Biochemist: Which surface of the target does the binder cover? The protein is the glycine cleavage system transcriptional repressor from Corallincola, or possibly one domain of it.

The target sequence is MTVVTLVSFVGSSRPGLLKDLAEQCHQLGARWLNSKVSYLGGQIAALIRVEMPEEKAVQLESVFRGCGCINVRFSEIQQEKRQQRSQLKLSVDAEDRPGIVNELTQLFDRQGVEVVDLESHRMGVAELGGNVFTAGITLNLPPEITQEQLVTEIESIAGGLVVRDAVPA

The starting minibinder is SREIRRLLRELERLLRRIGNPRDKKVIRIWTDIAEARFRKGMISEREAERKLRKLIRAARKHI

Here is the predicted structure of the unmutated complex.
Amino acid sequence: MTVVTLVSFVGSSRPGLLKDLAEQCHQLGARWLNSKVSYLGGQIAALIRVEMPEEKAVQLESVFRGCGCINVRFSEIQQEKRQQRSQLKLSVDAEDRPGIVNELTQLFDRQGVEVVDLESHRMGVAELGGNVFTAGITLNLPPEITQEQLVTEIESIAGGLVVRDAVPA
Amino acid sequence: SREIRRLLRELERLLRRIGNPRDKKVIRIWTDIAEARFRKGMISEREAERKLRKLIRAARKHI
């Protein structure tokens, strides 16, 4: 009998961390089903759905807990909703200013749009006096809103946000 | 606008010559913002020209 758990961890990034964890999971007969792994500022954060033989679950937890560079949490898998949703990937650019992420997330919340992934950056060159804000966002759309409607709403936010790309994912 | 297209073509030529990939990316993103805002009526032609000329000056300093 196999069981599935959600492994969440954060910690200091080091060379070979993911390789070591994946190798030890494999030796226990475990499979990484879904994973999201991000690195930022010398830190790592991960969400991993791991499937393993039931009798190996305690040993698998020990693999993650035994890594001194991370703090780990194990959670029950929540049952997935079976509603059909359109998935959309956006690239959004703007002159950087306070509150862009807040305005975007408030819009998404009002429209019932779920954020699946968000990666943003601020970049500049000296001569231009300020930074650009640029973000890649993956969204689940409810059935009542179209891609075109959402893009129009984003570009109506004060400060002139621009959607550069919008593609079904 | 004819002048906006001319300025965009000049910027594209300059961007190809920028060696630092981060500086190129920043200037390209600013260019795309100005073009999109103009095309969508968010800024006037004169304001778009002003922004694009500033970007051309910046791009030249990064070649």

Structural biologist: It covers a patch of strands and loops that mixes hydrophobic and acidic side chains. The binder's second helix lies across the target's Asp93, Met123 and Val132 and reaches Glu155, while its third helix meets the loop bearing Glu127 and Leu128. Residues numbered above 63 are always the target's, and the rest are the binder's. All structures and binding outcomes here come from a prediction model, not from measurement.

Biochemist: Take the candidate K25E+V26L+I29D. In the binder, Lys25 touches Met123, Val26 lies against Met123, Gly124 and Val125, and Ile29 meets Asp93, Val132 and Thr134. What happens?

Structural biologist: Predicted affinity falls sharply, and the binder has no reliable placement. Crowding at 26 or an acid near Asp93 could be responsible. The starting design remains the parent sequence, the best so far, on which each candidate is built.

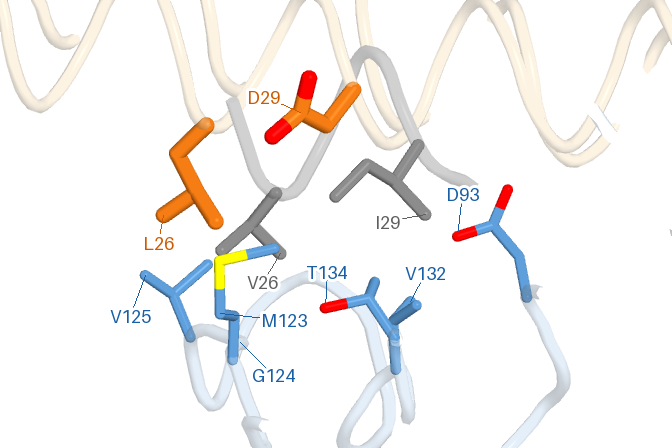
V26L and I29D near the target's Asp93, Met123, Val125 and Val132, with old side chains gray, new ones orange and target residues blue. Throughout, dashed lines are the polar contacts of just the one model drawn; a bond that most other predictions lack is treated as absent in the text.

Biochemist: What about V26I+A58R+K61H? Besides Val26, it changes Ala58, which rests on Leu128, and Lys61, which rests on Glu127.

Structural biologist: It is predicted to bind more weakly. Ile26 keeps the valine's partners and Arg58 forms a salt bridge with Glu127, but His61 loses steady contact, and Asp23 and His62 stop packing on Val125. The added bulk may shift the binder against this loop.

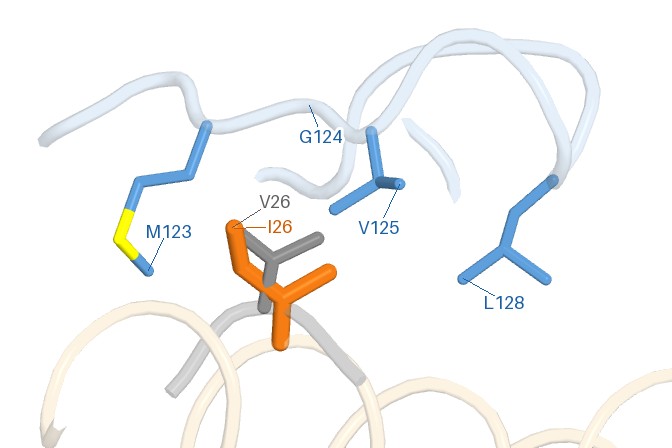
V26I beside the target's Met123, Gly124, Val125 and Leu128.

Biochemist: And I27V+I29M+W30Y? Ile27 only grazes Leu128, Ile29 sits over Val132, and Trp30 lies against Glu95, Leu128 and Val132.

Structural biologist: Predicted affinity hardly moves, so the parent sequence stays. Val27 makes no lasting contact, Met29 trades Asp93 for Met123, and Tyr30 keeps the tryptophan's partners while hydrogen bonding to the backbone of Gly130 and Asn131. A smaller aromatic ring seems acceptable there.

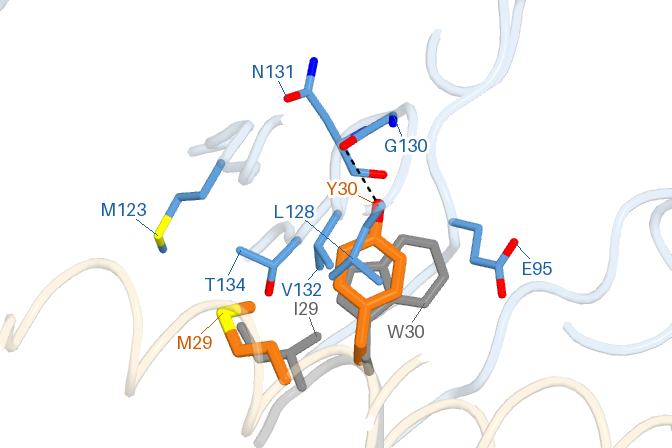
W30Y and I29M with the target's Glu95, Met123, Gly130, Asn131 and Val132.

Biochemist: I29D+W30M+A36N changes Ile29 and Trp30, both on Val132, and Ala36, on Val162. How does it fare?

Structural biologist: It is inferior by the score. Asp29 pairs with Arg164 but sits close to the like charge of Asp93, and Met30 loses Leu128. Asn36 adds a hydrogen bond to the Leu161 backbone. The polar gains probably fail to repay the repulsion and lost packing.

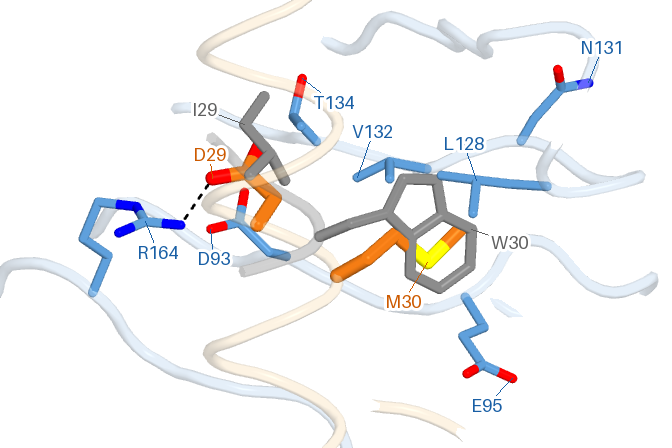
W30M and I29D among the target's Asp93, Leu128, Val132 and Arg164.

Biochemist: What does I29M do alone, replacing the isoleucine on Asp93, Val132 and Thr134?

Structural biologist: Predicted binding is essentially unchanged. Methionine keeps Val132 and Thr134 and again exchanges Asp93 for Met123, so the site appears to tolerate different hydrophobic shapes.

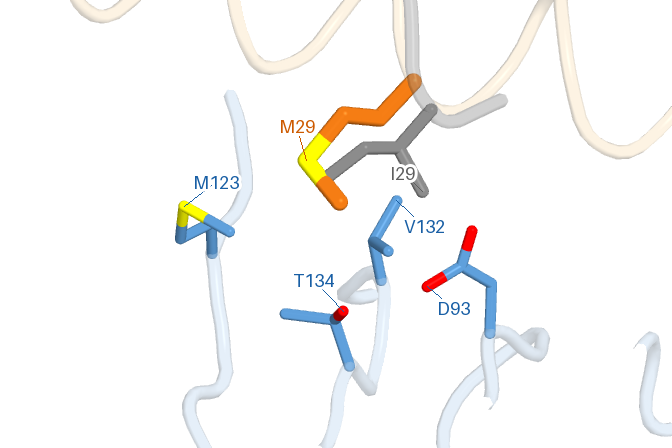
I29M near the target's Asp93, Met123, Val132 and Thr134.

Biochemist: And V26F alone, where valine meets Met123, Gly124 and Val125?

Structural biologist: That is predicted to weaken binding severely, leaving no dependable bound arrangement. This single mutation suggests that the helix runs too close to the target's loop to admit a phenyl ring.

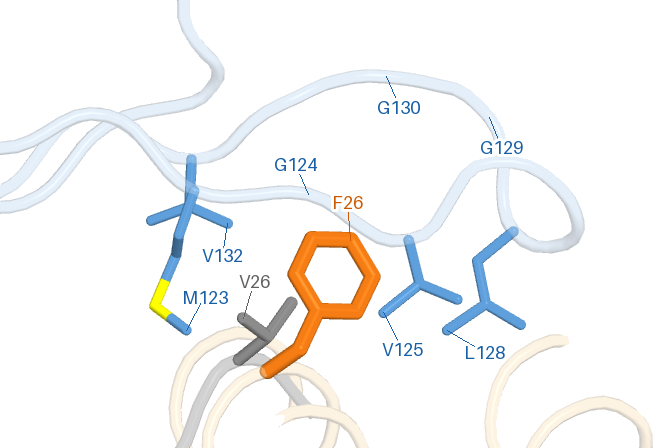
V26F beside the target's Met123, Gly124, Val125 and Val132.

Biochemist: How about K25M, at the lysine touching Met123?

Structural biologist: Predicted affinity stays about level. Met25 touches the same residue, so the lysine's positive charge seems dispensable.

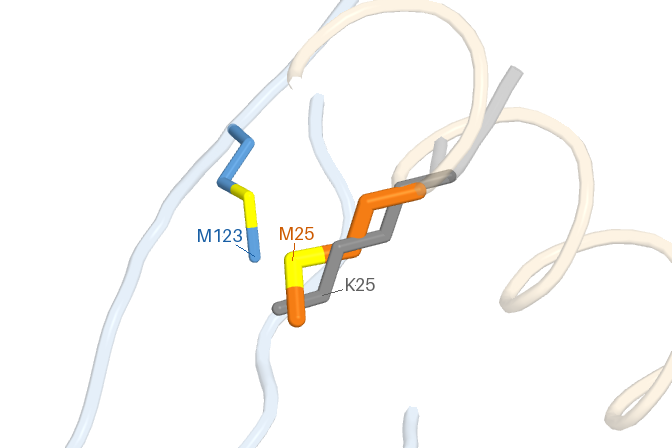
K25M next to the target's Met123.

Biochemist: K25V+I27V+H62Q alters Lys25 on Met123, Ile27 near Leu128, and His62, which contacts Val125 and hydrogen bonds to Glu127. What follows?

Structural biologist: Predicted affinity falls. Val25 still reaches Met123 and Val27 has no steady partner. Gln62 keeps Val125 but loses Glu127, and Lys54 comes off Leu128. A looser hold by the third helix is a plausible cause.

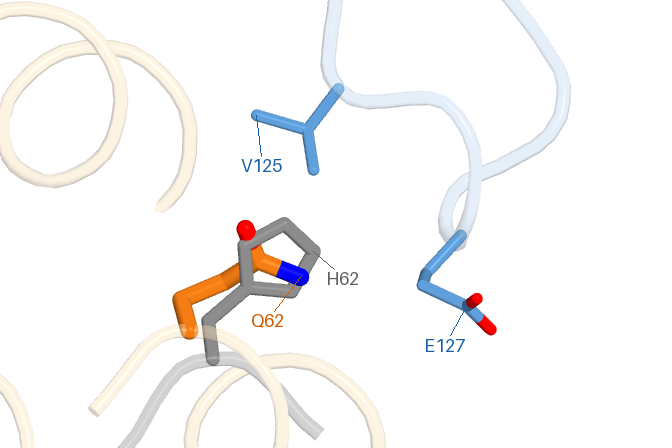
H62Q with the target's Val125 and Glu127.

Biochemist: Consider W30Q+I33N+R37H. Trp30 covers Glu95, Leu128 and Val132, Ile33 meets Asp93 and Ala94, and Arg37 hydrogen bonds to the backbone of Gly159 and Gly160.

Structural biologist: This candidate is far inferior by the score, and the model cannot place it with confidence. Amides replace central hydrophobic side chains, and histidine lacks arginine's reach. Any of these might undermine the interface.

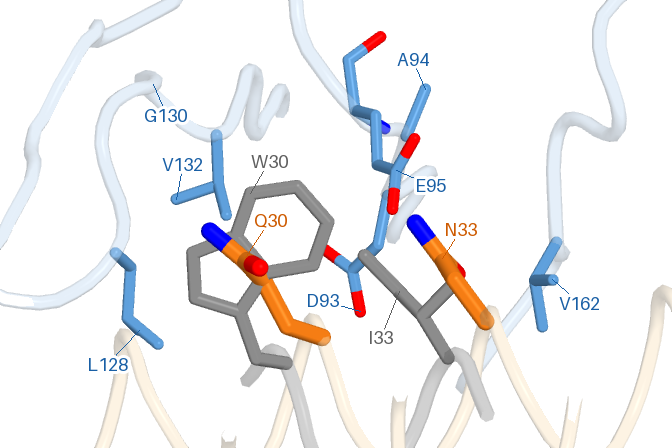
W30Q and I33N near the target's Asp93, Ala94, Glu95, Leu128 and Val132.

Biochemist: What about M42R? Met42 is in a binder loop and just brushes Glu155, Gly160 and Leu161.

Structural biologist: It is predicted to strengthen binding, and this becomes the parent sequence. Arg42 brushes the same residues just as lightly, so contacts do not explain the gain. Longer-range attraction to the acidic surface is one possibility.

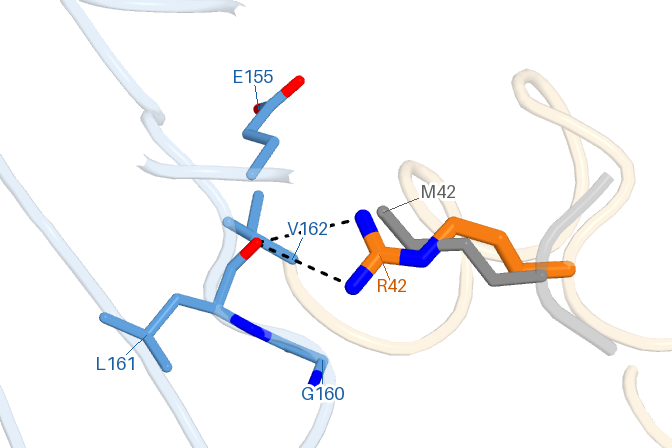
M42R near the target's Glu155, Gly160 and Leu161.

Biochemist: On that background, how does I29V+W30H+I33L do? Ile29 and Trp30 share Val132, Trp30 also meets Glu95 and Leu128, and Ile33 touches Asp93 and Ala94.

Structural biologist: It is predicted to bind more weakly. Leu33 adds Val162, but Val29 loses Thr134 and His30 loses Glu95. Shrinking neighboring side chains together may leave the center underpacked.

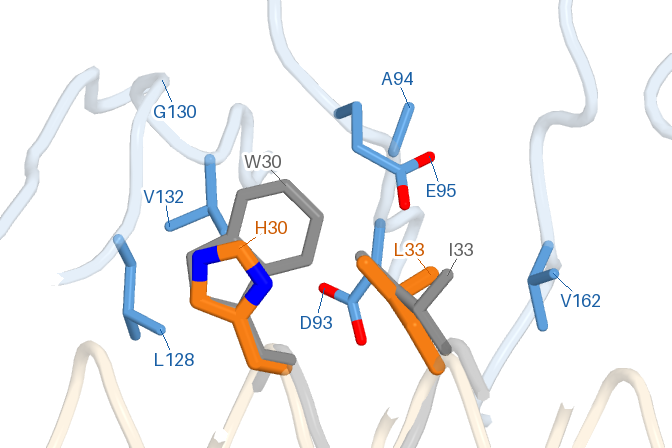
I33L and W30H with the target's Ala94, Glu95, Leu128, Val132 and Val162.

Biochemist: And K25E by itself, reversing the charge beside Met123?

Structural biologist: The predicted affinity is much the same, and the mutation is not kept. Glu25 still lies on Met123, although Arg37 loses a salt bridge that it makes with Glu95 in the parent sequence. Either charge seems tolerable at 25.

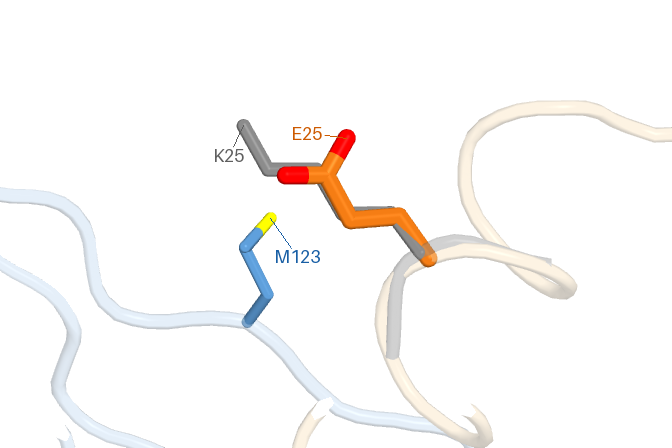
K25E beside the target's Met123.

Biochemist: I29V+K40G+L55W involves Ile29 over Val132, Lys40 in its salt bridge with Glu155, and Leu55 on Leu128. What is the result?

Structural biologist: Predicted affinity drops steeply. Val29 and Trp55 keep the old partners, but Gly40 loses Glu155, Arg37 loses its hydrogen bond to Gly160, and Ala58 leaves Leu128. Glycine removes a charge pair and may loosen the helix, while tryptophan may crowd its neighbors.

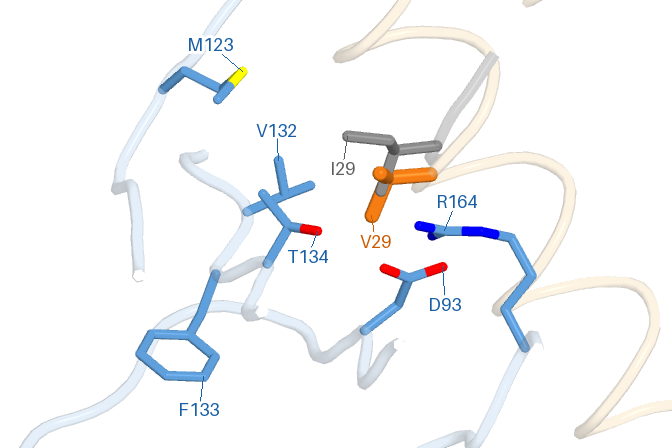
I29V among the target's Asp93, Val132 and Thr134.

Biochemist: What of V26A+D32T+L55I? Val26 meets Met123, Gly124 and Val125, Asp32 touches Arg164 but lies near the negative Asp93, and Leu55 touches Leu128.

Structural biologist: It is predicted to bind more tightly and becomes the parent sequence. Ala26 gives up Val125, which Ile27 now contacts. Thr32 keeps Arg164 without the repulsion, Ile55 keeps Leu128, and Arg22 gains a hydrogen bond to the Arg122 backbone. Closer seating and less charge conflict could both help, but the contributions cannot be separated.

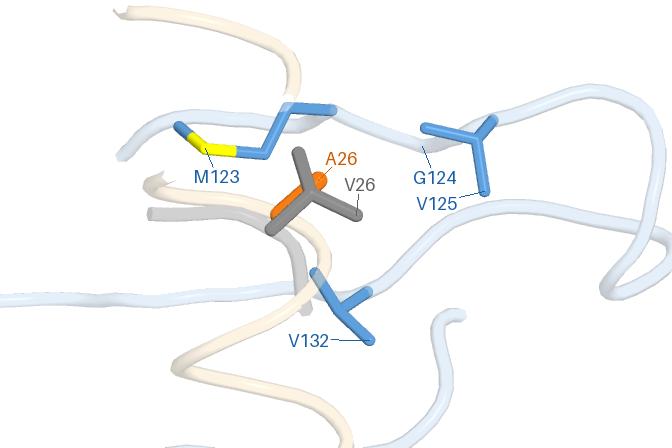
V26A with the target's Met123, Gly124, Val125 and Val132.

Biochemist: Then take R22P+A26G+A58R. Arg22 has that backbone bond and touches Met123, Ala26 sits on Met123 and Gly124, and Ala58 on Glu127 and Leu128.

Structural biologist: The combination is predicted to weaken binding. Pro22 loses steady contact, Gly26 only skims the surface, and Arg58 lies on Val125 and Leu128 with no salt bridge. Lys61 also leaves Glu127. Lost contacts and a less stable helix are plausible reasons.

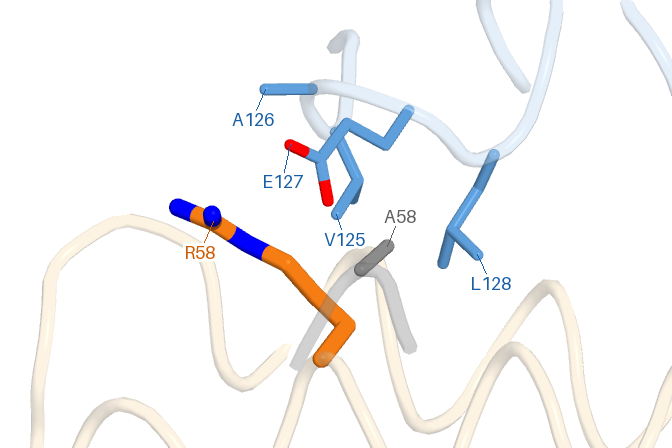
A58R near the target's Val125, Glu127 and Leu128.

Biochemist: What does I29V do on its own, at the position facing Asp93, Val132 and Thr134?

Structural biologist: Predicted binding holds steady, and Ile29 stays. Valine keeps the same partners, so isoleucine's extra carbon seems to add little in this parent sequence.

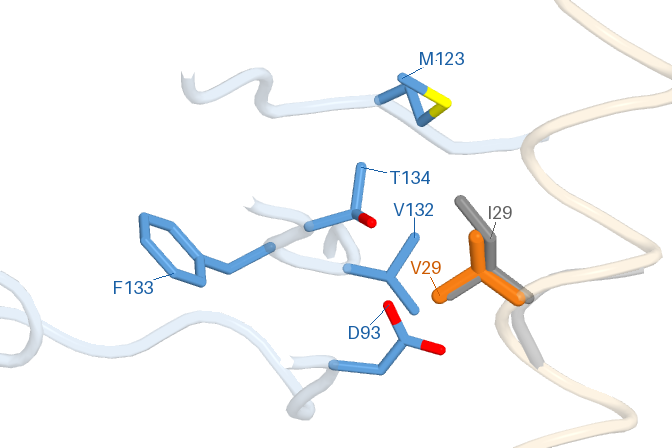
I29V against the target's Asp93, Val132 and Thr134.

Biochemist: And K25E+W30H+I33L? Lys25 is on Met123, Trp30 on Glu95, Leu128 and Val132, and Ile33 now on Asp93, Ala94 and Val132.

Structural biologist: Predicted affinity rises, making this the parent sequence. Glu25 keeps Met123, His30 keeps Leu128 and Val132, and Leu33 trades Val132 for Glu95 and Val162. Arg28 gains a salt bridge with Asp93, despite nearing the positive Arg164. W30H and I33L appeared earlier in an inferior candidate, so their effect probably depends on the neighbors, now including Ala26, Ile29 and Thr32.

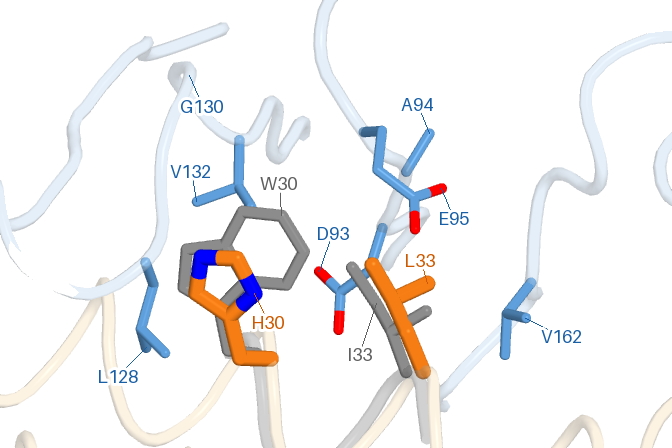
I33L and W30H among the target's Asp93, Glu95, Leu128, Val132 and Val162.

Biochemist: How does A26V+T32D+K61A compare? Ala26 touches Met123 and Gly124, Thr32 touches Arg164, and Lys61 touches Glu127.

Structural biologist: It is inferior by the score. Val26 regains Val125 and Ala61 still meets Glu127, though without a positive charge. Asp32 again sits near Asp93, whose salt bridge with Arg28 disappears. That fits a benefit from alanine at 26 or threonine at 32, without isolating either.

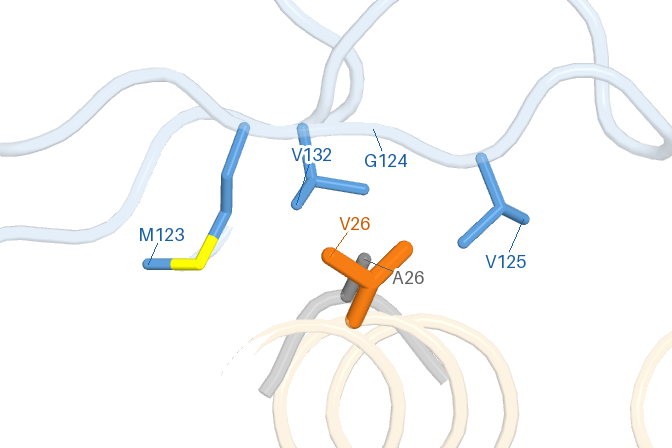
A26V beside the target's Met123, Gly124 and Val125.

Biochemist: What about L33Y+K40G+K61G? Leu33 lies on Asp93, Ala94, Glu95 and Val162, Lys40 pairs with Glu155, and Lys61 rests on Glu127.

Structural biologist: It is predicted to bind much more weakly. Tyr33 adds Val132 and hydrogen bonds to the backbone of Glu95 and Gly160, but neither glycine holds a contact, and Arg28 loses Asp93. Removing helical lysines beside target acids may outweigh anything tyrosine offers.

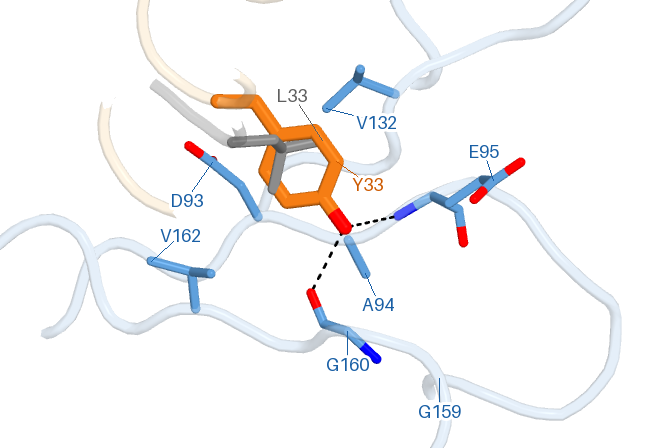
L33Y with the target's Asp93, Glu95, Val132, Gly160 and Val162.

Biochemist: Which design is best overall?

Structural biologist: The one carrying K25E+V26A+W30H+D32T+I33L+M42R+L55I. It is predicted to bind far more tightly than the starting design, with a confidently modelled interface.

Its sequence is SREIRRLLRELERLLRRIGNPRDKEAIRIHTTLAEARFRKGRISEREAERKLRKIIRAARKHI

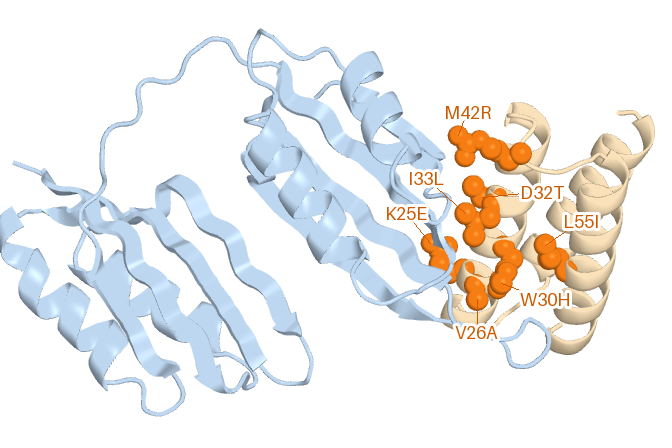
The whole final complex, with the target pale blue, the binder pale orange and side chains that differ from the start as orange spheres.

Biochemist: So what does this target want from a binder?

Structural biologist: The predictions favor a closely fitting center on the second helix. That means a small side chain at 26 against Met123 and Gly124, a hydrophobic one at 29 over Val132 and Thr134, and a ring at 30 against Leu128 and Val132. Leucine or isoleucine suits 33 over Ala94, with the best pairing at 30 and 33 apparently depending on context. Position 25 accepts varied chemistry, while uncharged threonine suits 32.

Around that center, they favor positive side chains toward the target's acids: Arg28 at Asp93, Arg37 at Glu95 and the Gly160 backbone, and Lys40 at Glu155, with Arg42 nearby. On the third helix, Ile55 and Ala58 cover Leu128, while Lys61 and His62 hold Glu127.

The clearest thing to avoid is a bulky ring at 26. On evidence from combined mutations, the predictions also disfavor acids at 29 or 32 near Asp93, amides at 30 and 33, arginine at 58, and glycine or proline in place of helical residues that contact the target.